# A nanobody against an invasion associated locus B family protein

The target is an invasion associated locus B family protein from Hyphomicrobiales.

Target sequence: MRMRKIVYAGLAATVIGVLSLQTAASAAEMFDSGGTWNAACDSAMTCRLTTSEMPADDGGLAIPAFVKADKPHAPVMMVLPTITGMETLNRDGVFTIAVDGHDIVSIAVKDLKKDDAEGGYVTRDQAIVQPVLAAARVGRDEIMVSYLGPDTQEVATADLTGLHASLDWLSEQQQPGSGS

Starting nanobody, numbered sequentially along the chain: QVQLVESGGGLVQAGDSLRLSCAASGRTRRIYLVAWFRQAPGKEREFVAAILTYGGGTYYADSVRGRFTISKDNAKNTVNLRMNSLKSEDTAIYYCAAISSGRVRLVPPPEDISYWGQGTQVTVSS

Here is the predicted structure of the unmutated complex.
């Protein structure tokens, strides 16, 4: 259980004895939701919402991640990683994201930026990113991402366990004064 | 586990229209493509049409393009094949088929199919 930035028990210095840990401003912070979705922030307080599930072997696609820098109003970046490494996808190919069986957005590869450091394609277009986050936050079952190429479609899915709690934790980390 | 049940087959005259339906039940969330195949007597099972569950793409064999339309009804969890301008060479057993694999060929061969329906006979007389 690590649901906090507050030091419940680090208020308890114990927790702080557990969490007196660190010249903390420089330490990574992690939230293990107990579910599929989890969150972490690096020492610069760039935070990530990611899944811990490995994709199925019958697809070459991973579940999206979401990244936000520690700045007021920084746009959330959605990352569409590829499992098989840094493949260059057909620019006319299309990613589709669905939640609970309902299509939310479709995006052509040519409208995304290839980002080798992120291991896939990225967008900061909030007209794409925010509807996905909103649907996933209130979703009950799963998120699906597909890539439609010329001859095949690749599909990956993940359940939504832990996503709401991970988002709440992330918002607490990036408020003024959090993270110390 | 998924079950597929076809309906709507029958005997019609050349030039007529017919609508086949495929009702899916069970764990259908991870069905990524639904297709129709057909098999005429003495021939191999051949692809007719497919629809992607997500993203809405549709694909047709050349022999039916422009005459047949595949569509889905998400509220009823059915996939339909509307067959217009029927010809005697359309006579066959029509099978609903589904793929649940995370890699989906858009014109799938029969070996890619995860689930098959029982088939429904369509006979077109002249």
């Amino acid at each position: 259980m690590r649901m906090r930035k507050i030091v419940y028990a680090g208020l308890a210095a114990t927790v702080i004895g557990v969490l007196s840990l660190q010249t903390a401003a420089s330490a990574a912070e992690m939230f293990d939701s107990g579910g599929t979705w989890n969150a972490a922030c690096d020492s610069a307080m760039t935070c990530r919402l990611t899944t811990s599930e490995m994709p199925a072997d019958d697809g070459g696609l991973a579940i999206p991640a979401f990244v936000k820098a520690d700045k007021p109003h920084a746009p959330v970046m959605m990352v569409l990683p590829t499992i098989t490494g840094m493949e260059t996808l057909n620019r006319d190919g299309v990613f589709t994201i669905a939640v609970d069986g309902h299509d939310i957005v479709s995006i052509a590869v040519k409208d995304l930026k290839k980002d080798d450091a992120e291991g896939g394609y990225v967008t900061r277009d909030q007209a794409i990113v925010q509807p996905v986050l909103a649907a996933a936050r209130v979703g009950r079952d799963e998120i699906m991402v597909s890539y439609l190429g010329p001859d095949t479609q690749e599909v990956a899915t993940a359940d939504l366990t832990g996503l709401h709690a991970s988002l709440d934790w992330l918002s607490e980390q990036q408020q003024p004064g959090s993270g110390s | 586990q998924v079950q597929l049940v076809e309906s709507g087959g029958g005997l019609v005259q050349a030039g007529d229209s017919l609508r086949l339906s495929c009702a899916a039940s069970g764990r259908t969330r991870r069905i990524y493509l639904v297709a129709w195949f057909r098999q005429a007597p003495g021939k191999e099972r051949e692809f007719v049409a497919a629809i992607l569950t997500y993203g809405g793409g549709t694909y047709y064999a050349d022999s039916v393009r422009g005459r047949f339309t595949i569509s889905k009804d998400n509220a009823k969890n059915t996939v339909n094949l509307r067959m217009n301008s029927l010809k005697s060479e359309d006579t066959a057993i029509y099978y609903c088929a589904a793929i649940s694999s995370g890699r989906v060929r858009l014109v799938p061969p029969p070996e890619d199919i995860s689930y098959w329906g029982q088939g429904t006979q369509v006979t077109v007389s002249s």

All structures here are computed, and every gain, loss or tie in binding is a prediction rather than a measurement.

## The acidic patch and the strand edge

Round 1 applies R29K/V104S to the starting design, the initial baseline. In CDR1, R29 lies against target D100, D141 and E142 and forms a salt bridge with D141. In CDR3, V104 makes a backbone-to-backbone hydrogen bond with target Q153. The variant is predicted to bind about as well, and the baseline stays. K29 keeps the salt bridge but leaves D100 and E142, S104 keeps the backbone bond, and binder Y32 and L106 gain contacts with target Q153. The retained charge and backbone pairing probably explain the tie.

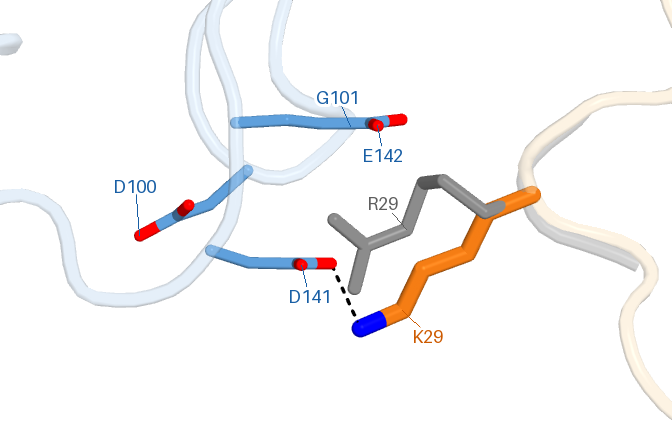
R29K near target D100, G101, D141 and E142, with the old side chain gray, the new one orange and target residues blue. These views use one predicted model apiece and draw its polar contacts as dashes; a bond that most other predictions lack is treated as absent in the text.

## The nonpolar contacts around target M144 and L148

Round 2 tests Y54F/L106F. Y54, in CDR2, rests on target A98, G101 and M144. L106, in CDR3, covers target L148, D151 and T152 and pairs its backbone with D151. Predicted binding is much weaker, and both mutations are dropped. The model finds no reliable placement for the nanobody, so the new contacts are unknown. Losing the polar group at 54 could matter, as could forcing a rigid ring into the leucine's space.

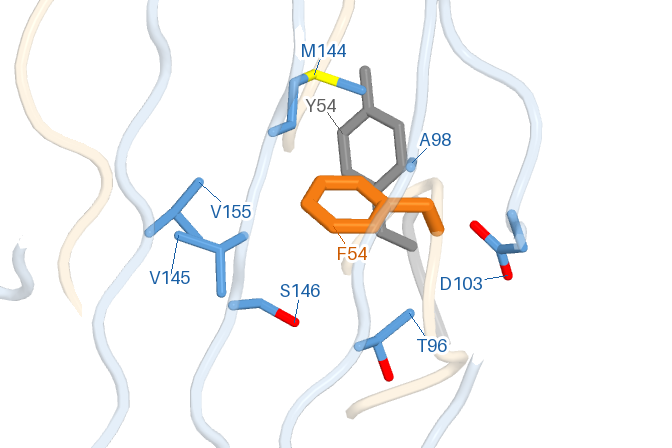
Y54F near target T96, A98, D103 and M144.

In round 3, L52M/Y59T changes CDR2, where L52 sits against target L148 and Q153 and Y59 only grazes L148. By the model, this variant is far less likely to bind, and it is set aside with no dependable bound structure. Flexible methionine may fit less snugly than leucine, although shrinking Y59 could also disturb the loop.

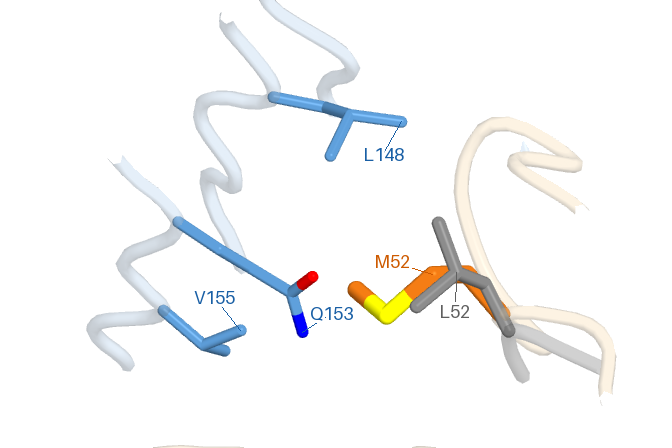
L52M beside target L148, Q153 and V155.

Round 4 combines R29I, at the salt bridge to target D141, with L52I, at the contact with target L148 and Q153. The pair is predicted to bind much worse and is discarded. Its position on the target is uncertain. Isoleucine cannot supply the charge at 29, and at 52 it moves the branch closer to the backbone; either change might be costly.

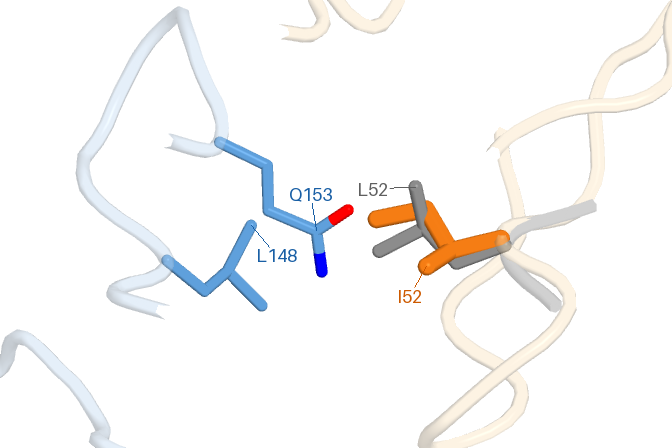
L52I beside target L148 and Q153, with the variant overlaid on the earlier design's pose.

Round 5, R29F/L106Q, again replaces the partner of target D141, along with the leucine covering target L148, D151 and T152. Binding is predicted to weaken sharply, leaving the baseline unchanged. No convincing complex emerges. Plausibly, an uncharged ring suits the acidic patch poorly, and a polar amide is a poor neighbor for target L148.

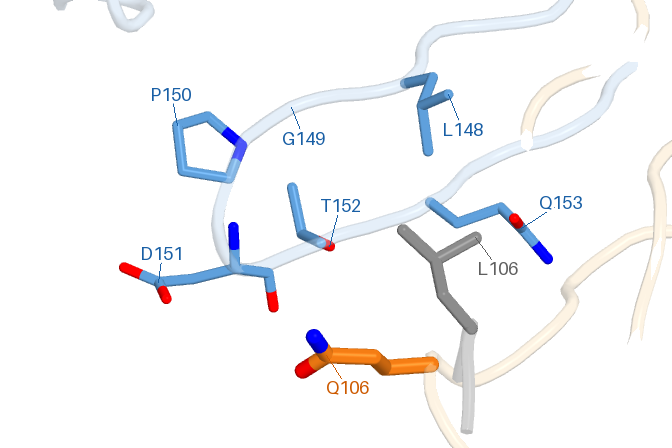
L106Q against the target segment from L148 to Q153.

## CDR3 along the target strand, and its neighboring loops

Round 6 introduces R103Y/R105P. Binder R103 lies on target E154 and forms a salt bridge with it, while R105 only brushes target D151 and T152. This design is predicted to bind more tightly and becomes the baseline. Y103 gives up the salt bridge and rests on target T152, P105 remains peripheral, and binder R29 gains contact with target G101. Proline restricts the backbone and may steady the stretch between V104 and L106, both of which pair with the target's main chain. The tyrosine could also contribute.

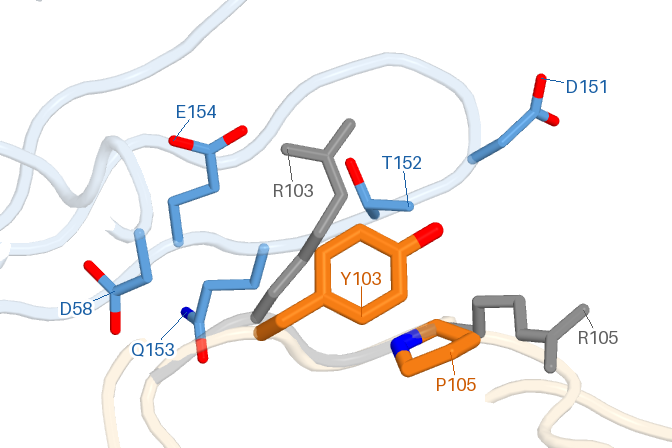
R103Y/R105P beside target D151, T152, Q153 and E154.

Round 7 tries Y54E/Y103S, replacing the rings on target A98, G101 and M144 and on target T152. The model rates binding far less likely, and neither mutation is kept. With no trustworthy structure, the cause is an inference: both sites lose packing surface, and E54 would bring negative charge close to target D103.

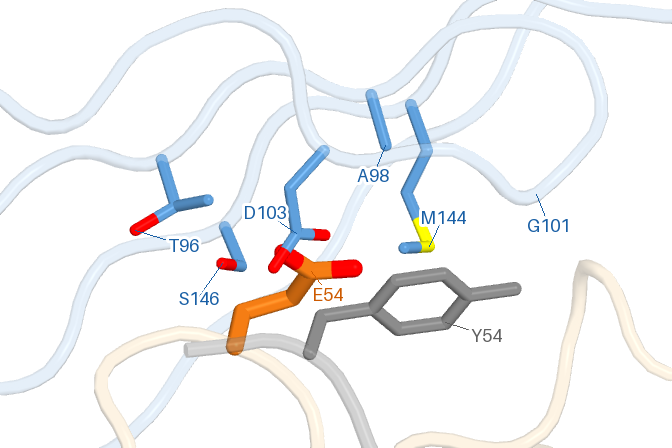
Y54E near target A98, G101, D103 and M144.

In round 8, I99D/G102I alters binder I99, which has no steady target contact, and G102, whose backbone hydrogen-bonds to that of target V155. A large loss of binding is predicted, so the baseline stands. The binding mode is unresolved. Aspartate might unsettle the base of CDR3, or isoleucine's branch might crowd the backbone pairing.

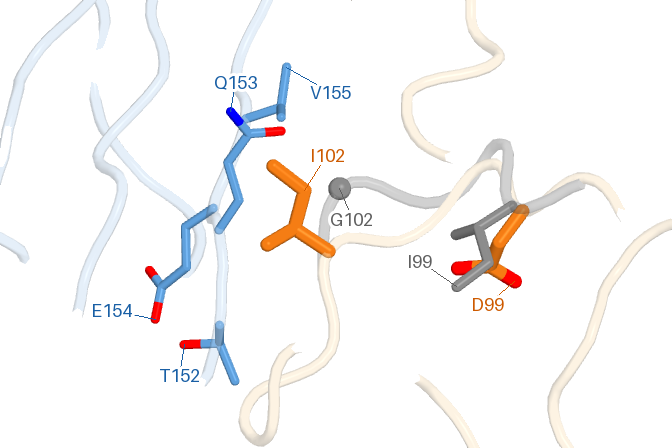
G102I/I99D near target T152 through V155, with the variant superposed on the earlier design's pose.

Round 9, G102S/L106S, changes both ends of the paired stretch: G102 bonds to target V155, and L106 bonds to D151 while covering L148 and T152. The variant is predicted to bind much more weakly and is dropped. The model cannot place it with confidence. Serine could still make the backbone bonds, so the lost nonpolar bulk at 106 is a reasonable suspect, though S102 is not cleared.

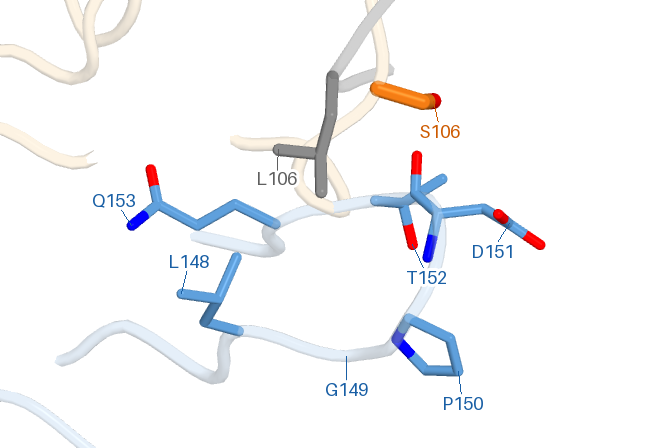
L106S against target L148 through Q153, with the variant laid over the earlier design's pose.

Round 10 turns to the other loops with R30Y/G55S. Binder R30 forms a salt bridge with target E142, and the backbone of G55 hydrogen-bonds to target D103. Predicted binding is far worse, and the pair is not carried forward. No reliable interface is available to inspect. Tyrosine removes the charge pairing, and serine may resist a backbone shape that glycine adopts easily.

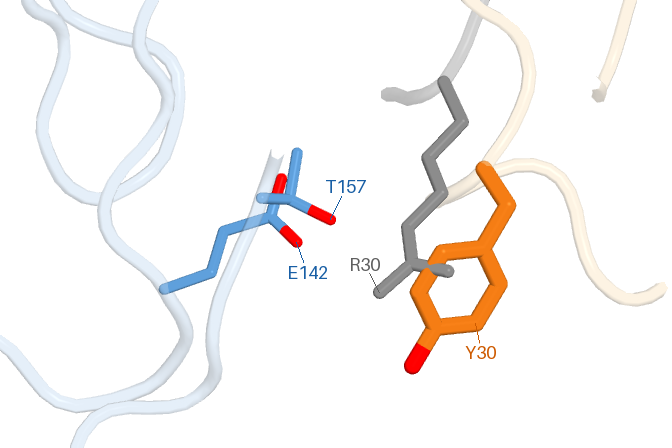
R30Y near target E142 and T157.

Round 11 makes Y32F/L52G, where Y32 leans on target V155 and L52 on target L148 and Q153. By the model, the result is much less likely to bind, and it is discarded without a settled bound position. Phenylalanine preserves the ring, whereas glycine removes a whole side chain. A gap at 52 is therefore the simpler explanation, but the hydroxyl at 32 may also matter.

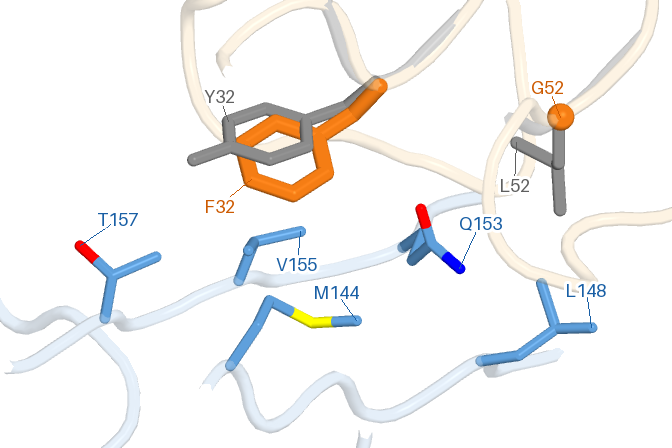
Y32F/L52G near target L148, Q153 and V155, with the variant overlaid on the earlier design's pose.

Round 12 tests G102K/S114N. Binder G102 meets target V155 through its backbone, and S114 has no consistent target contact. The design is predicted to bind better and becomes the new baseline. K102 retains the backbone bond, lays its side chain on V155 and hydrogen-bonds to target T157, while N114 still makes no steady contact. Lysine is the likelier contributor, though it is not tested alone. Its long, unbranched chain and polar tip may combine packing and reach in a way that isoleucine and serine cannot.

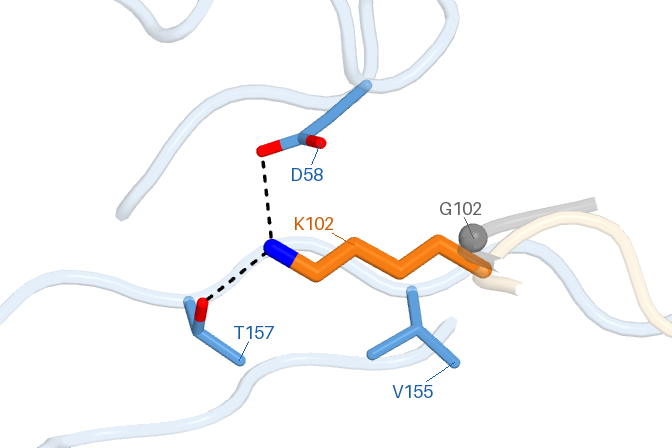
G102K near target D58, V155 and T157.

## The surface from target D103 to V155

Round 13 applies R30Q/Y54E. Binder R30 pairs with target E142, and Y54 now touches target D103 as well as A98, G101 and M144. The prediction is for much weaker binding, so both mutations are dropped. Although no credible complex is obtained, electrostatics offers a reason: glutamine removes a positive charge and glutamate adds a negative one, each opposite an acidic target residue.

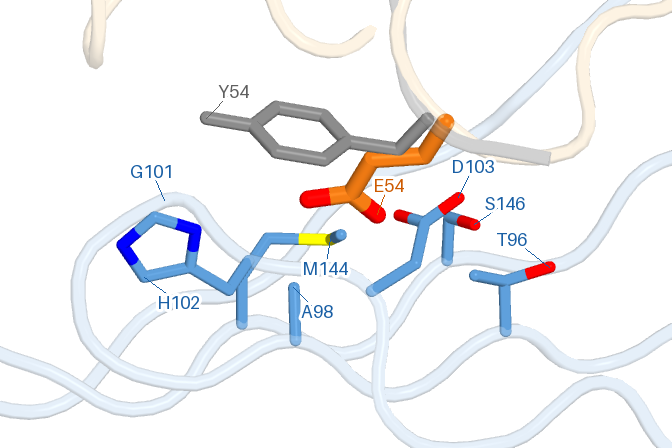
Y54E near target A98, G101, D103 and M144, with the variant superposed on the earlier design's pose.

In round 14, Y32R/L52S replaces the ring on target V155 and the leucine on target L148 and Q153. This variant is predicted to bind far worse, and the baseline holds. Its placement remains uncertain. Both mutations put strongly polar groups against largely nonpolar partners, which probably sacrifices packing.

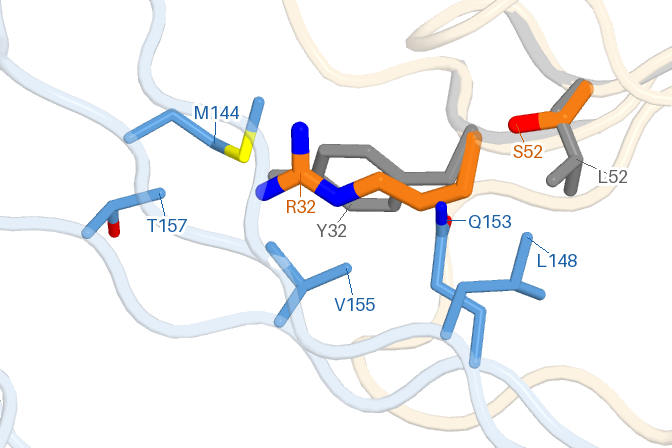
Y32R/L52S near target L148, Q153 and V155, with the variant laid over the earlier design's pose.

Round 15 introduces Y54H/Y103R. Y54 lies on target A98, G101, D103 and M144, and Y103 on target T152 and E154. Tighter binding is predicted, and this design takes over as the baseline. H54 loses A98 but keeps the other contacts and adds a hydrogen bond to target D103. Binder R103, the original residue, restores the salt bridge with target E154. Histidine seems suited to its site because it offers both a ring and a hydrogen-bond donor, a combination phenylalanine and glutamate lack. Either mutation could account for the gain.

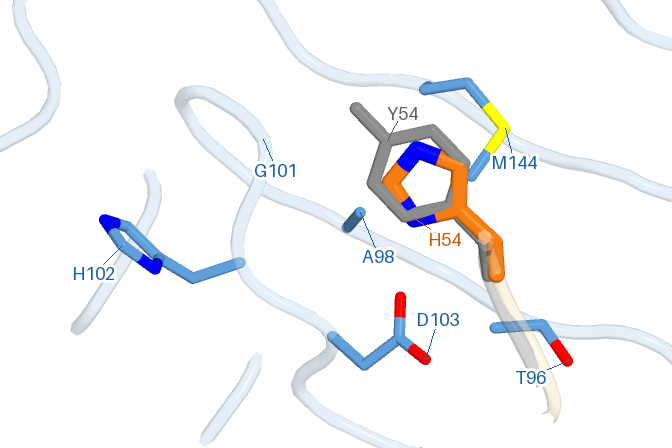
Y54H near target A98, G101, D103 and M144.

Round 16, Y32K/G55R, changes the ring on target V155 and the glycine whose backbone bonds to target D103. The model makes binding far less likely, and the pair is rejected with no dependable bound structure. Extra positive charge alone apparently does not suffice on this acidic surface. Lysine may cover V155 poorly from position 32, and arginine may distort the loop at 55.

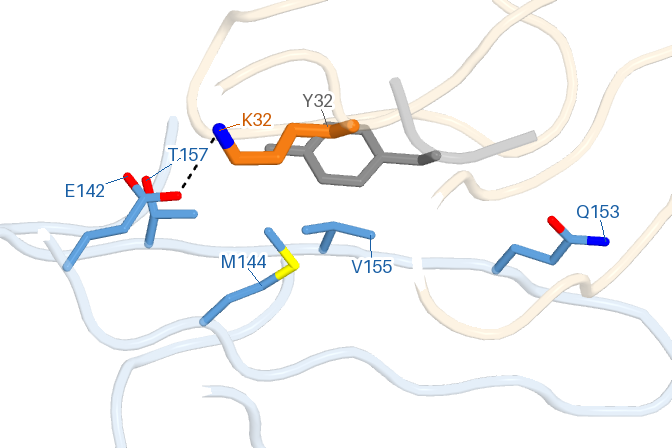
Y32K near target E142, M144, Q153 and V155.

## The target D141 loop and Q153

Round 17 tests R29K/V104G. Binder R29 touches target D100 and G101 and forms its salt bridge with D141, while V104 both packs against target Q153 and pairs with its backbone. The variant is predicted to bind much more weakly and is not kept. K29 holds the salt bridge and G104 the backbone bond, but the packing at both positions disappears. Binder R30 also loses its salt bridge with target E142, while R103 gains contact with target D58. Since R29K was tolerated alongside V104S, glycine may be loosening CDR3, although the baseline has changed since that comparison.

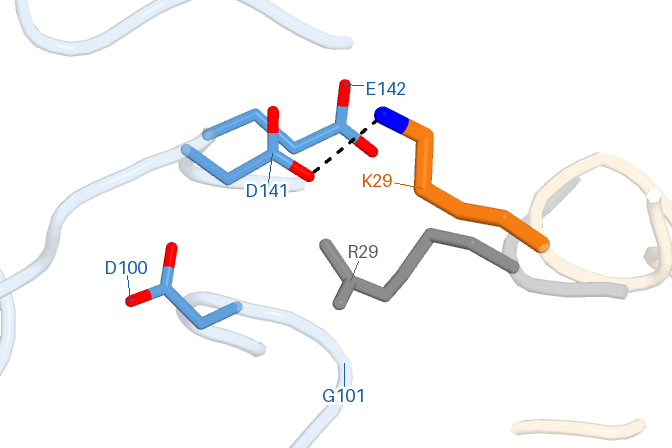
R29K near target D100, G101, D141 and E142.

## The complete interface

The best design overall comes from round 15. It carries Y54H/G102K/R105P/S114N and is predicted to bind far more tightly than the starting nanobody, with a confidently modelled interface.

Final sequence: QVQLVESGGGLVQAGDSLRLSCAASGRTRRIYLVAWFRQAPGKEREFVAAILTHGGGTYYADSVRGRFTISKDNAKNTVNLRMNSLKSEDTAIYYCAAISSKRVPLVPPPEDINYWGQGTQVTVSS

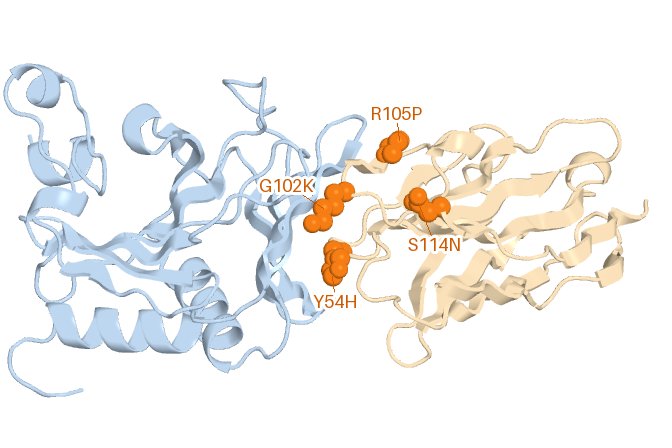
The final complex, with the target pale blue, the binder pale orange and side chains that differ from the start as orange spheres.

The predictions favor a CDR3 that runs along the target's edge, with the backbones of binder 102, 104 and 106 bonded to target V155, Q153 and D151. Lysine at 102 adds packing and reaches target T157, valine at 104 rests on Q153, and proline at 105 may steady the arrangement.

Around this pairing, the model favors positive charges with specific partners: binder R29 with target D141, R30 with E142 and R103 with E154, although tyrosine is also accommodated at 103. It favors leucines at binder 52 and 106 against target L148, and tyrosine at 32 against V155. Target D103 is best met by histidine at binder 54 and the backbone of glycine at 55.

The predictions argue against uncharged residues at binder 29 or 30, glutamate at 54, a side chain at 55, glycine at 104, and even conservative replacements at 32, 52 or 106. Because every round pairs mutations, these preferences describe combinations more firmly than any single residue.